# Fitting a helical minibinder to a glutathione S-transferase family protein

This site asks a binder to cover nonpolar surface while accommodating the polar groups scattered through it. Leucines and tyrosines lie among charged side chains, hydroxyls and loop backbone, and any polar group that loses its water needs another partner. The target is a glutathione S-transferase family protein from Burkholderiales, possibly a single domain of it, and the binder has 73 residues.

Target sequence: AIEMWLGETYGVKSGLWPAEGTPERLQAMAWSTWSYVTYGAQLVRLQAARDLGTPDDAHGTAAHKGMDELLSLLDARLAAQPWMLGQSYSLVDLIVASVIGYSAYIGAPVASHPTTLAWLQKVQARPAMQIDA

Starting binder: MRDDDEEEEDEEEIERLMRLLRYFARLARRAPESSSPYVRFLMRLIIYALEEIVRSLEERIEEERRRRRRRRA

Here is the predicted structure of the unmutated complex.
């Protein structure tokens, strides 16, 4: 949400966000929303199971399977192009990779998706993502 | 003339973004210990986005300065 607003407000000039009115702008909004809402629903479910100390319970197991299926969609996109919007890195890569990376930290099966893992590692290596907040 | 206006706009944007960055950094440091790890992660994502944009704008300014130096040489 805030990151999308930052992209729209400050990122277009620098090439980090697609210009208004382009098909790429629709893709940026769709994939950012997918990461927060569709993938995020499974992530939150796994986090809740972990908070209870039972990450392998029915909810955690279902969340893990759900994320595995969703990661296959991401694999397909990243097999077709090097970055989420095509040939160039954008804030969509930052947004999606950050969510995927957090899910990996809590046990999502990202390592079973080598195309996604390689892309994740590329994004995580960027200096902006190595800032200790 | 036009190059000067563009650089001034970029510098003003960097200043606004640096204020936002300092604001979110303070919020992240003051987050209660009881805050969920996911909430802390989301605050960190905002900081990462700001840093990417600031670095990109700084690069634009530096590239423009290099172009001006080459034209004068």
């Amino acid at each position: 949400a805030i990151e999308m607003w930052l992209g729209e407000t400050y990122g277009v000039k620098s090439g980090l966000w697609p210009a208004e009115g382009t098909p790429e702008r629709l893709q940026a909004m769709a994939w950012s929303t997918w990461s927060y809402v569709t993938y995020g629903a499974q992530l939150v479910r796994l986090q809740a199971a972990r908070d209870l100390g039972t990450p392998d319970d029915a909810h955690g197991t279902a969340a893990h399977k759900g994320m595995d299926e969703l990661l296959s969609l991401l694999d397909a996109r990243l097999a077709a192009q090097p970055w989420m919007l095509g040939q160039s890195y954008s804030l969509v890569d930052l947004i999606v990779a950050s969510v995927i990376g957090y899910s990996a930290y809590i046990g999502a099966p990202v390592a079973s998706h080598p195309t996604t893992l390689a892309w994740l590692q590329k994004v995580q290596a960027r200096p902006a993502m190595q800032i200790d907040a | 003339m036009r190059d000067d206006d563009e650089e001034e706009e970029d510098e003003e944007e960097i200043e606004r973004l640096m204020r936002l960055l300092r604001y979110f950094a303070r919020l992240a440091r003051r987050a209660p210990e009881s805050s969920s790890p996911y909430v802390r992660f989301l605050m960190r994502l905002i900081i990462y986005a700001l840093e990417e944009i600031v670095r990109s704008l700084e690069e634009r300014i530096e590239e423009e300065r290099r172009r001006r130096r080459r034209r004068r040489a």

The binder's second helix supplies most of the interface, while its first helix passes the target's Y10 and K13. All structures and binding effects here are computational predictions, with no experimental measurement behind them. Each mutant is built on, and compared with, the best design so far, called the reference.

## The middle of the second helix

With R44A included, the binder is predicted to track the reference closely. Both arginine and alanine only graze the target's A133, which the binder's I47 and Y48 now also meet. The long charged side chain appears to contribute little, and the starting design remains the reference.

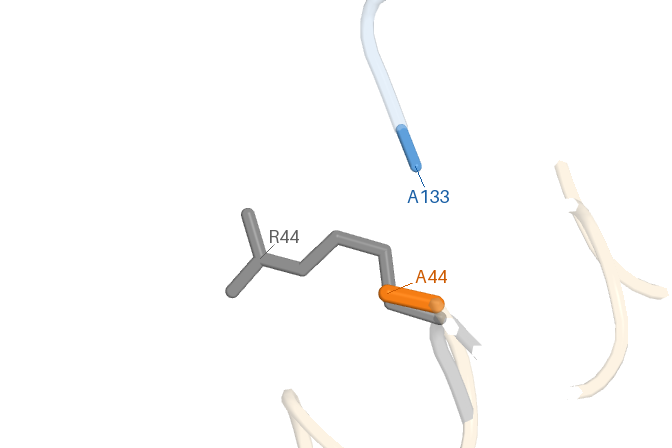
R44A beside the target's A133, with the old side chain in gray, the new one in orange and target residues in blue. The close-ups each come from a single predicted structure, whose polar contacts are dashed; the text goes by what most predictions agree on, which may be fewer bonds.

The F41W mutant is expected to keep the affinity of the reference. Tryptophan lies against the target's S98, V99 and Y102, as phenylalanine does, and adds a hydrogen bond to the backbone of S98. The patch evidently has room for a larger ring, but the extra bond brings no clear benefit, so F41 stays.

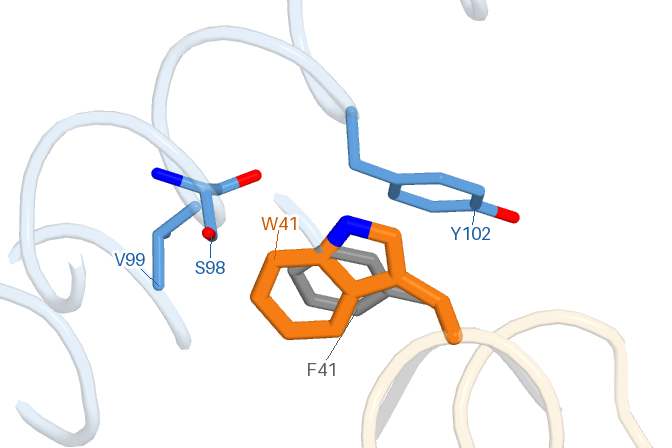
F41W with the target's S98, V99 and Y102.

For L45H, modelled binding is stronger than that of the reference. Leucine contacts the target's E3, Y36 and S98, whereas histidine retains only S98 in this model. Elsewhere, the binder's L20 reaches the target's Y10 and its Y48 reaches the target's I131, while its F41 loses the target's V99. These contacts do not readily explain the gain, though a polar ring may suit a carboxylate and hydroxyls better than leucine does. L45H is carried forward.

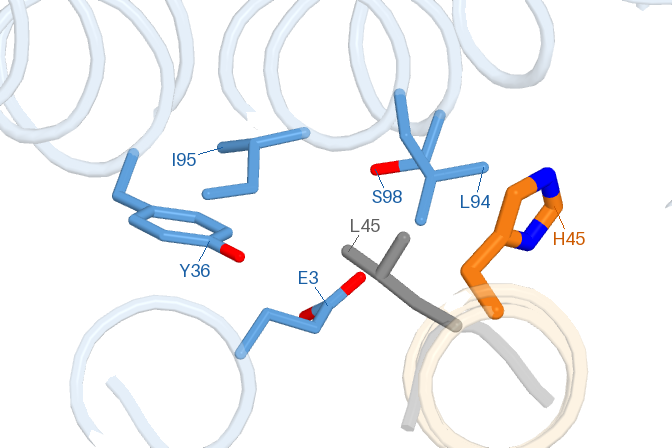
L45H among the target's E3, Y36, L94, I95 and S98.

## Around the target's Y10 and S14

The next mutant combines L17E, Y38W, I53V and L57V, and its predicted binding is far weaker than that of the reference. E17 largely gives up leucine's contact with the target's Y10. The shorter V53 keeps the target's L6 and Y10 but no longer reaches L16 or L91. W38 preserves tyrosine's contacts, and position 57 remains marginal.

The first helix also meets the target's Y10 through different residues, and the salt bridge from the binder's D10 to the target's K13 disappears. Poorer nonpolar packing is a plausible cause, but no single replacement can be blamed, and none is kept.

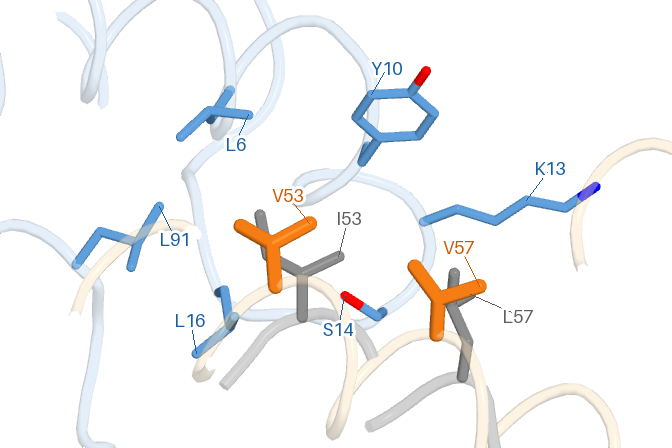
I53V and L57V near the target's L6, Y10, K13, S14, L16 and L91.

Carrying S56G, the binder is predicted to outbind the reference. Serine donates a hydrogen bond to the backbone of the target's S14 and rests against L16, while glycine merely brushes S14. Glycine also tends to destabilize helices, so neither contacts nor helix preference account for the result. Removing the side chain may relieve crowding or spare a hydroxyl the cost of leaving water. S56G joins the reference.

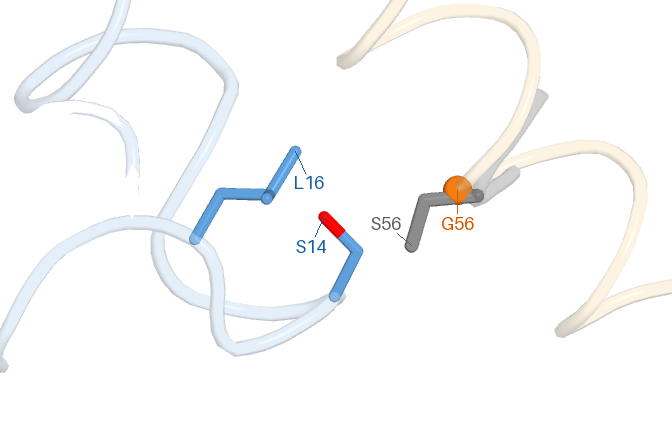
S56G beside the target's S14 and L16.

The mutant with E13Q, A49V, E51R and I53L is expected to gain affinity. Alanine at 49 touches only the target's E3, whereas valine also reaches L6, L91 and L94. L53 holds the target's L6, Y10 and L91, though it lets go of L16. R51 keeps glutamate's contact with the target's A128, drops I131, and forms hydrogen bonds to the backbone of P127 and Q130. Q13 stays against the target's Y10 but gives up the salt bridge to K13.

Farther along, the binder's Y38 engages more of the target. Filling the leucine-lined space around position 49 is an attractive explanation, although the replacements are not separated here. All four enter the reference.

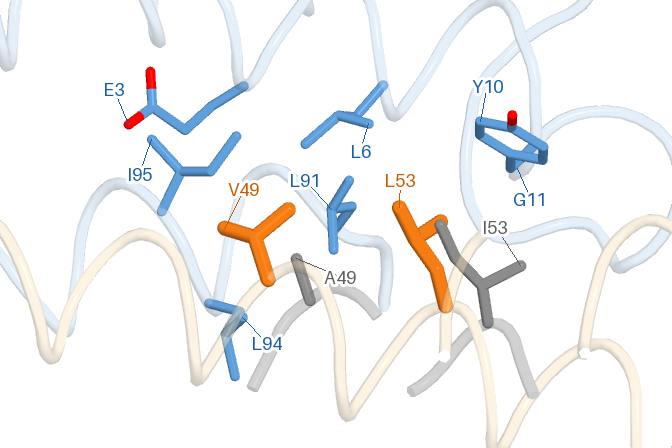
I53L and A49V with the target's E3, L6, Y10, G11, L91, L94 and I95.

For R16Q, computed binding is about equal to that of the reference. Arginine scarcely reaches the target's Y10, while glutamine lies against it and forms a hydrogen bond. Meanwhile the binder's I46 loses the target's I2 and L6, which may offset any benefit. R16 stays.

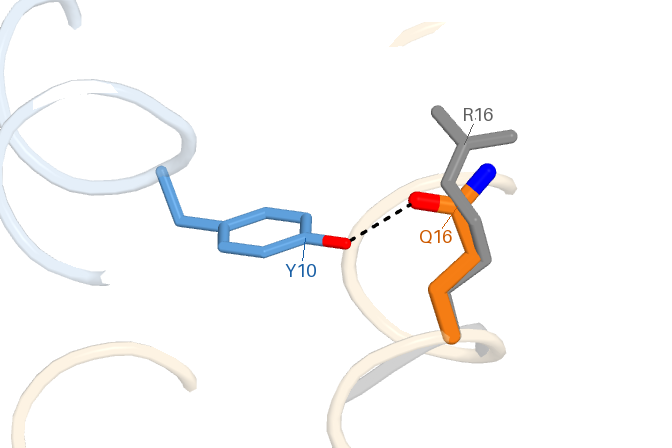
R16Q next to the target's Y10.

## The leucine patch and its charged rim

Next come D10Y, Y38E, V49T and R55Y together, with modelled binding far weaker than that of the reference. Tyrosine at binder position 10 trades the salt bridge to the target's K13 for simple contact. E38 gives up tyrosine's hold on the target's L43, V44, Q47 and Y102, including a backbone hydrogen bond to Y102. T49 loses the target's L94 and brings a hydroxyl near L6 and L91. Y55 keeps the target's P127 and adds A128.

The binder's H45, which in the current reference forms a hydrogen bond with the target's Y36, loses that partner too. Placing polar groups against nonpolar surface at 38 and 49 could be costly, but the causes are entangled. The mutant is dropped.

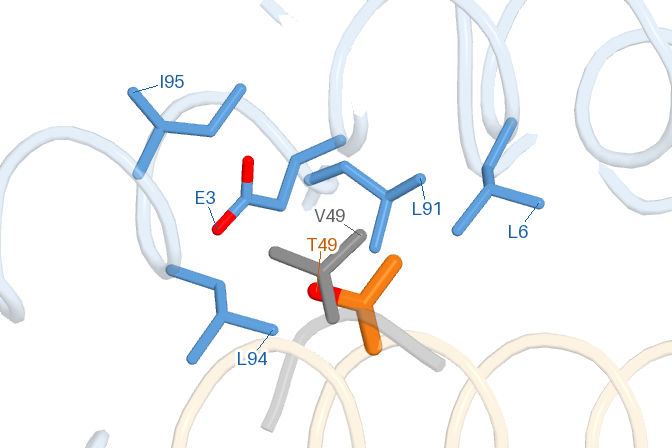
V49T among the target's E3, L6, L91, L94 and I95.

With Q13G, R16E, Y48M and R51K, the binder is predicted to stay level with the reference. G13 nearly leaves the target's Y10, while E16 gains contact and a hydrogen bond with it. M48 keeps the target's M129 and I131 but loses L94 and S98. K51 lies along the target's A128 and I131 without arginine's backbone hydrogen bonds. Unless gains and losses are cancelling, those bonds matter little. The reference is unchanged.

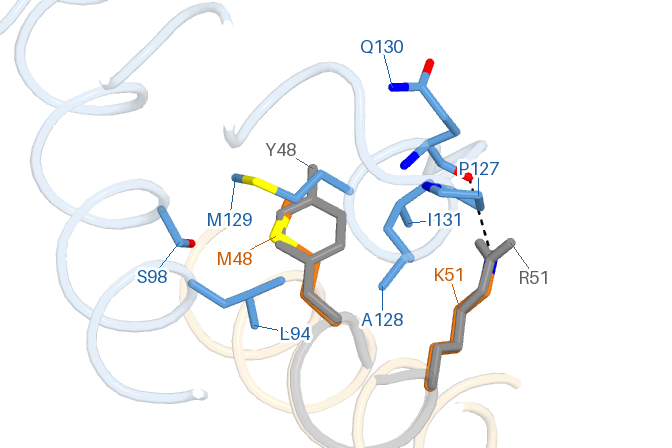
Y48M and R51K with the target's L94, S98 and loop residues P127 to I131.

The R60K mutant is expected to retain the affinity of the reference. Arginine touches the target's K13 and S14, holding its positive charge close to that of K13. Lysine keeps only the K13 contact and avoids the close approach of charges. Any repulsion at this edge seems mild, and R60 stays.

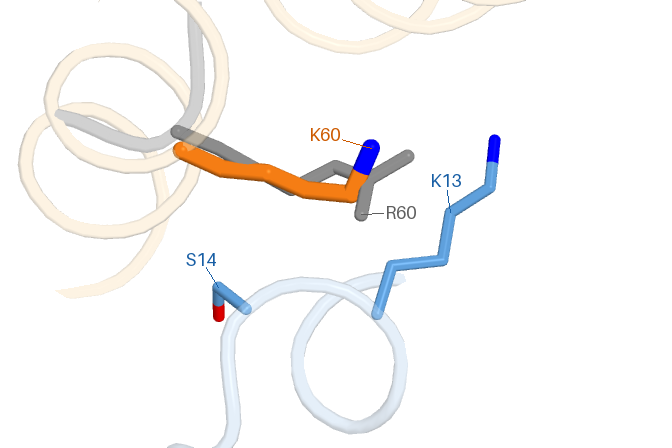
R60K near the target's K13 and S14.

For L17Y, P37V, E52K and R55M together, predicted binding is far weaker than that of the reference. The model cannot place this mutant reliably, so only the old contacts can be described. In the reference, the binder's L17, P37 and R55 rest against the target's Y10, Y102 and P127, respectively.

The binder's E52 nestles among the target's L16, Y89, L91, L94 and A128, with a hydrogen bond to Y89 and a salt bridge to R126. Lysine there would face a like charge, making E52K the leading suspect, though it is not tested alone. None of these replacements is kept.

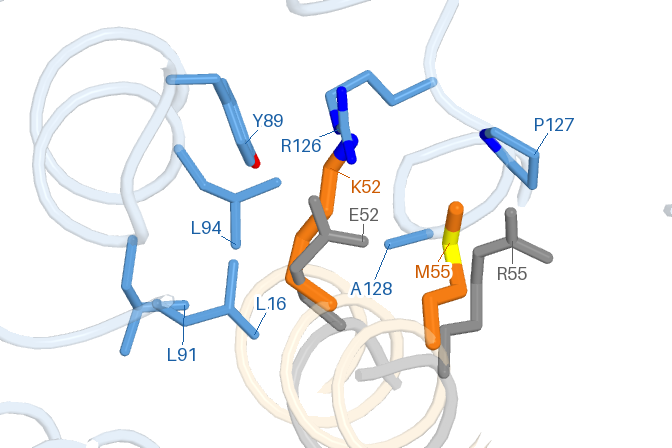
E52K and R55M overlaid on the reference pose, with the target's L16, Y89, L91, L94, R126, P127 and A128.

## The flanks and center of the contact face

The L57Q mutant has computed binding on par with that of the reference. Leucine only skims the target's Y10 and S14, while glutamine forms a hydrogen bond to the backbone of Y10. At the margin of an interface, such a bond may simply replace one made to water. L57 stays.

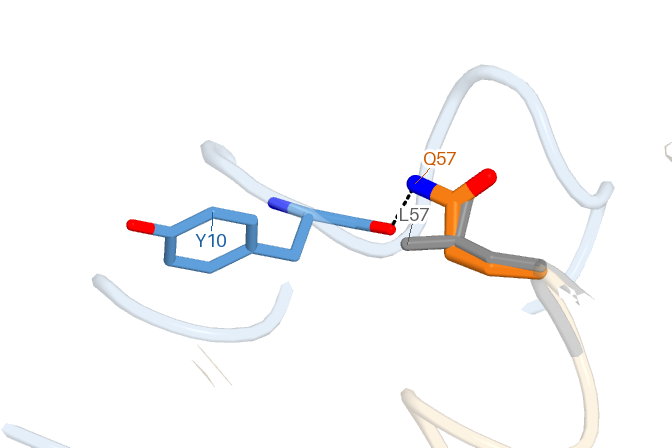
L57Q beside the target's Y10.

With Y48W, the binder is predicted to perform much like the reference. Tryptophan keeps tyrosine's contacts with the target's S98, M129 and I131 but loses L94, and the binder's I46 and V49 lose the target's L6. Taken with the methionine mutant, this suggests that the position accepts various large, mostly nonpolar side chains. Y48 stays.

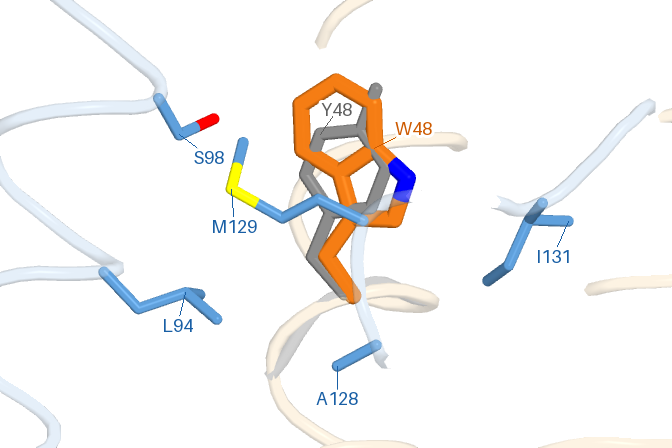
Y48W with the target's L94, S98, A128, M129 and I131.

The mutant with F41L, R44A, H45R and L57E is expected to lose affinity. L41 no longer reaches the target's V99, A44 loses arginine's contact with the target's I131, and E57 remains peripheral. R45 forms a salt bridge with the target's E3 but gives up histidine's hydrogen bonds to Y36 and S98. The binder's D10 also loses its salt bridge, and its Y38 loosens.

R44A is neutral in the starting design, so suspicion falls more on positions 41 and 45, where a compact ring may fit better than a flexible chain. The reference stands.

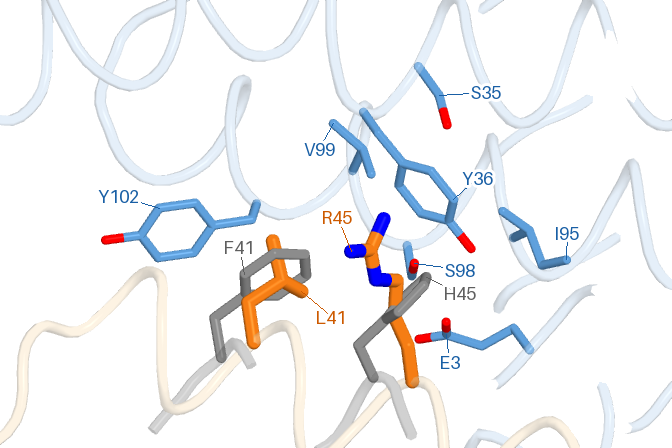
H45R and F41L among the target's E3, S35, Y36, I95, S98, V99 and Y102.

For R16E, Y38L, Y48M and R51A, modelled binding roughly matches that of the reference. E16 again forms a hydrogen bond with the target's Y10, and M48 settles against the target's A128 and M129. A51 keeps only the target's A128, further evidence that arginine's backbone bonds are dispensable. L38 only grazes the target residues that tyrosine contacts firmly, so lost contact at 38 is unlikely by itself to explain the large drop in the mutant containing Y38E. These replacements are not adopted.

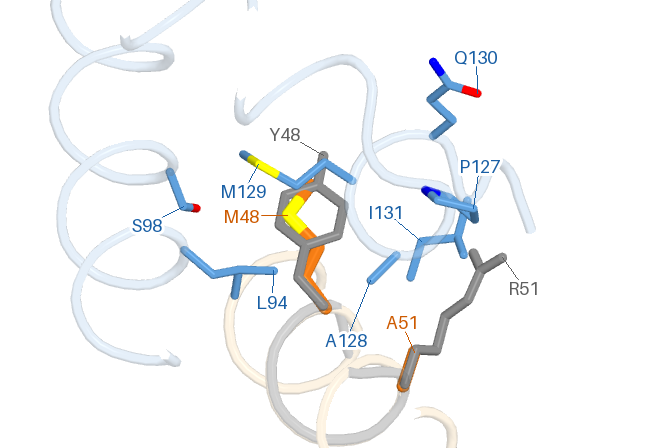
Y48M and R51A with the target's L94, S98 and loop residues P127 to I131.

The Q13E mutant is predicted to bind about as well as the reference. Glutamate keeps glutamine's contact with the target's Y10 and restores the salt bridge to K13. That pair apparently adds little, which suggests that E13Q did not drive the gain of its group. Q13 stays.

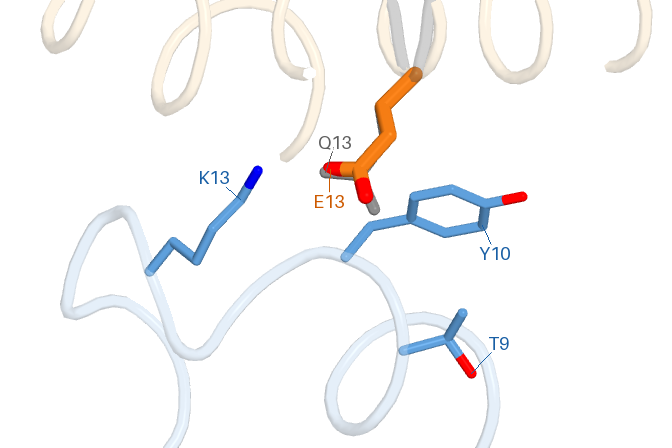
Q13E near the target's T9, Y10 and K13.

## What the site asks of a binder

The best design carries E13Q, L45H, A49V, E51R, I53L and S56G. Its interface is modelled with confidence, and its predicted binding is far stronger than that of the starting design.

Final binder: MRDDDEEEEDEEQIERLMRLLRYFARLARRAPESSSPYVRFLMRHIIYVLRELVRGLEERIEEERRRRRRRRA

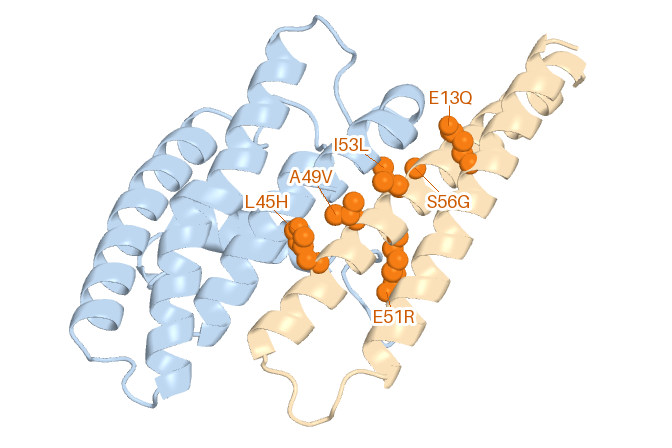
The whole final complex, with the target in pale blue, the binder in pale orange and side chains that differ from the start as orange spheres.

The predictions favor histidine over leucine at binder position 45, where the final model has it forming hydrogen bonds with the target's Y36 and S98, and glycine over serine at 56, beside the target's S14. These are the only gains traced to single replacements. Evidence from combined replacements favors valine at 49 and leucine at 53 to fill the nonpolar patch around the target's L6 and L91. It also supports keeping E52 paired with the target's Y89 and R126, L17 against the target's Y10, and D10 near the target's K13.

Binder position 41 takes either phenylalanine or tryptophan against the target's V99 and Y102, and position 48 accepts tyrosine, tryptophan or methionine against M129. Binder positions 13, 16, 44, 51, 57 and 60 look permissive, and added hydrogen bonds or salt bridges at the periphery bring no clear predicted gain.

The predictions argue against a positive charge at binder position 52, a negative charge at 17 or 38, a hydroxyl at 49, a shorter side chain at 53, and arginine at 45 together with leucine at 41. Each of these cautions comes from a mutant with several replacements, so each remains an inference.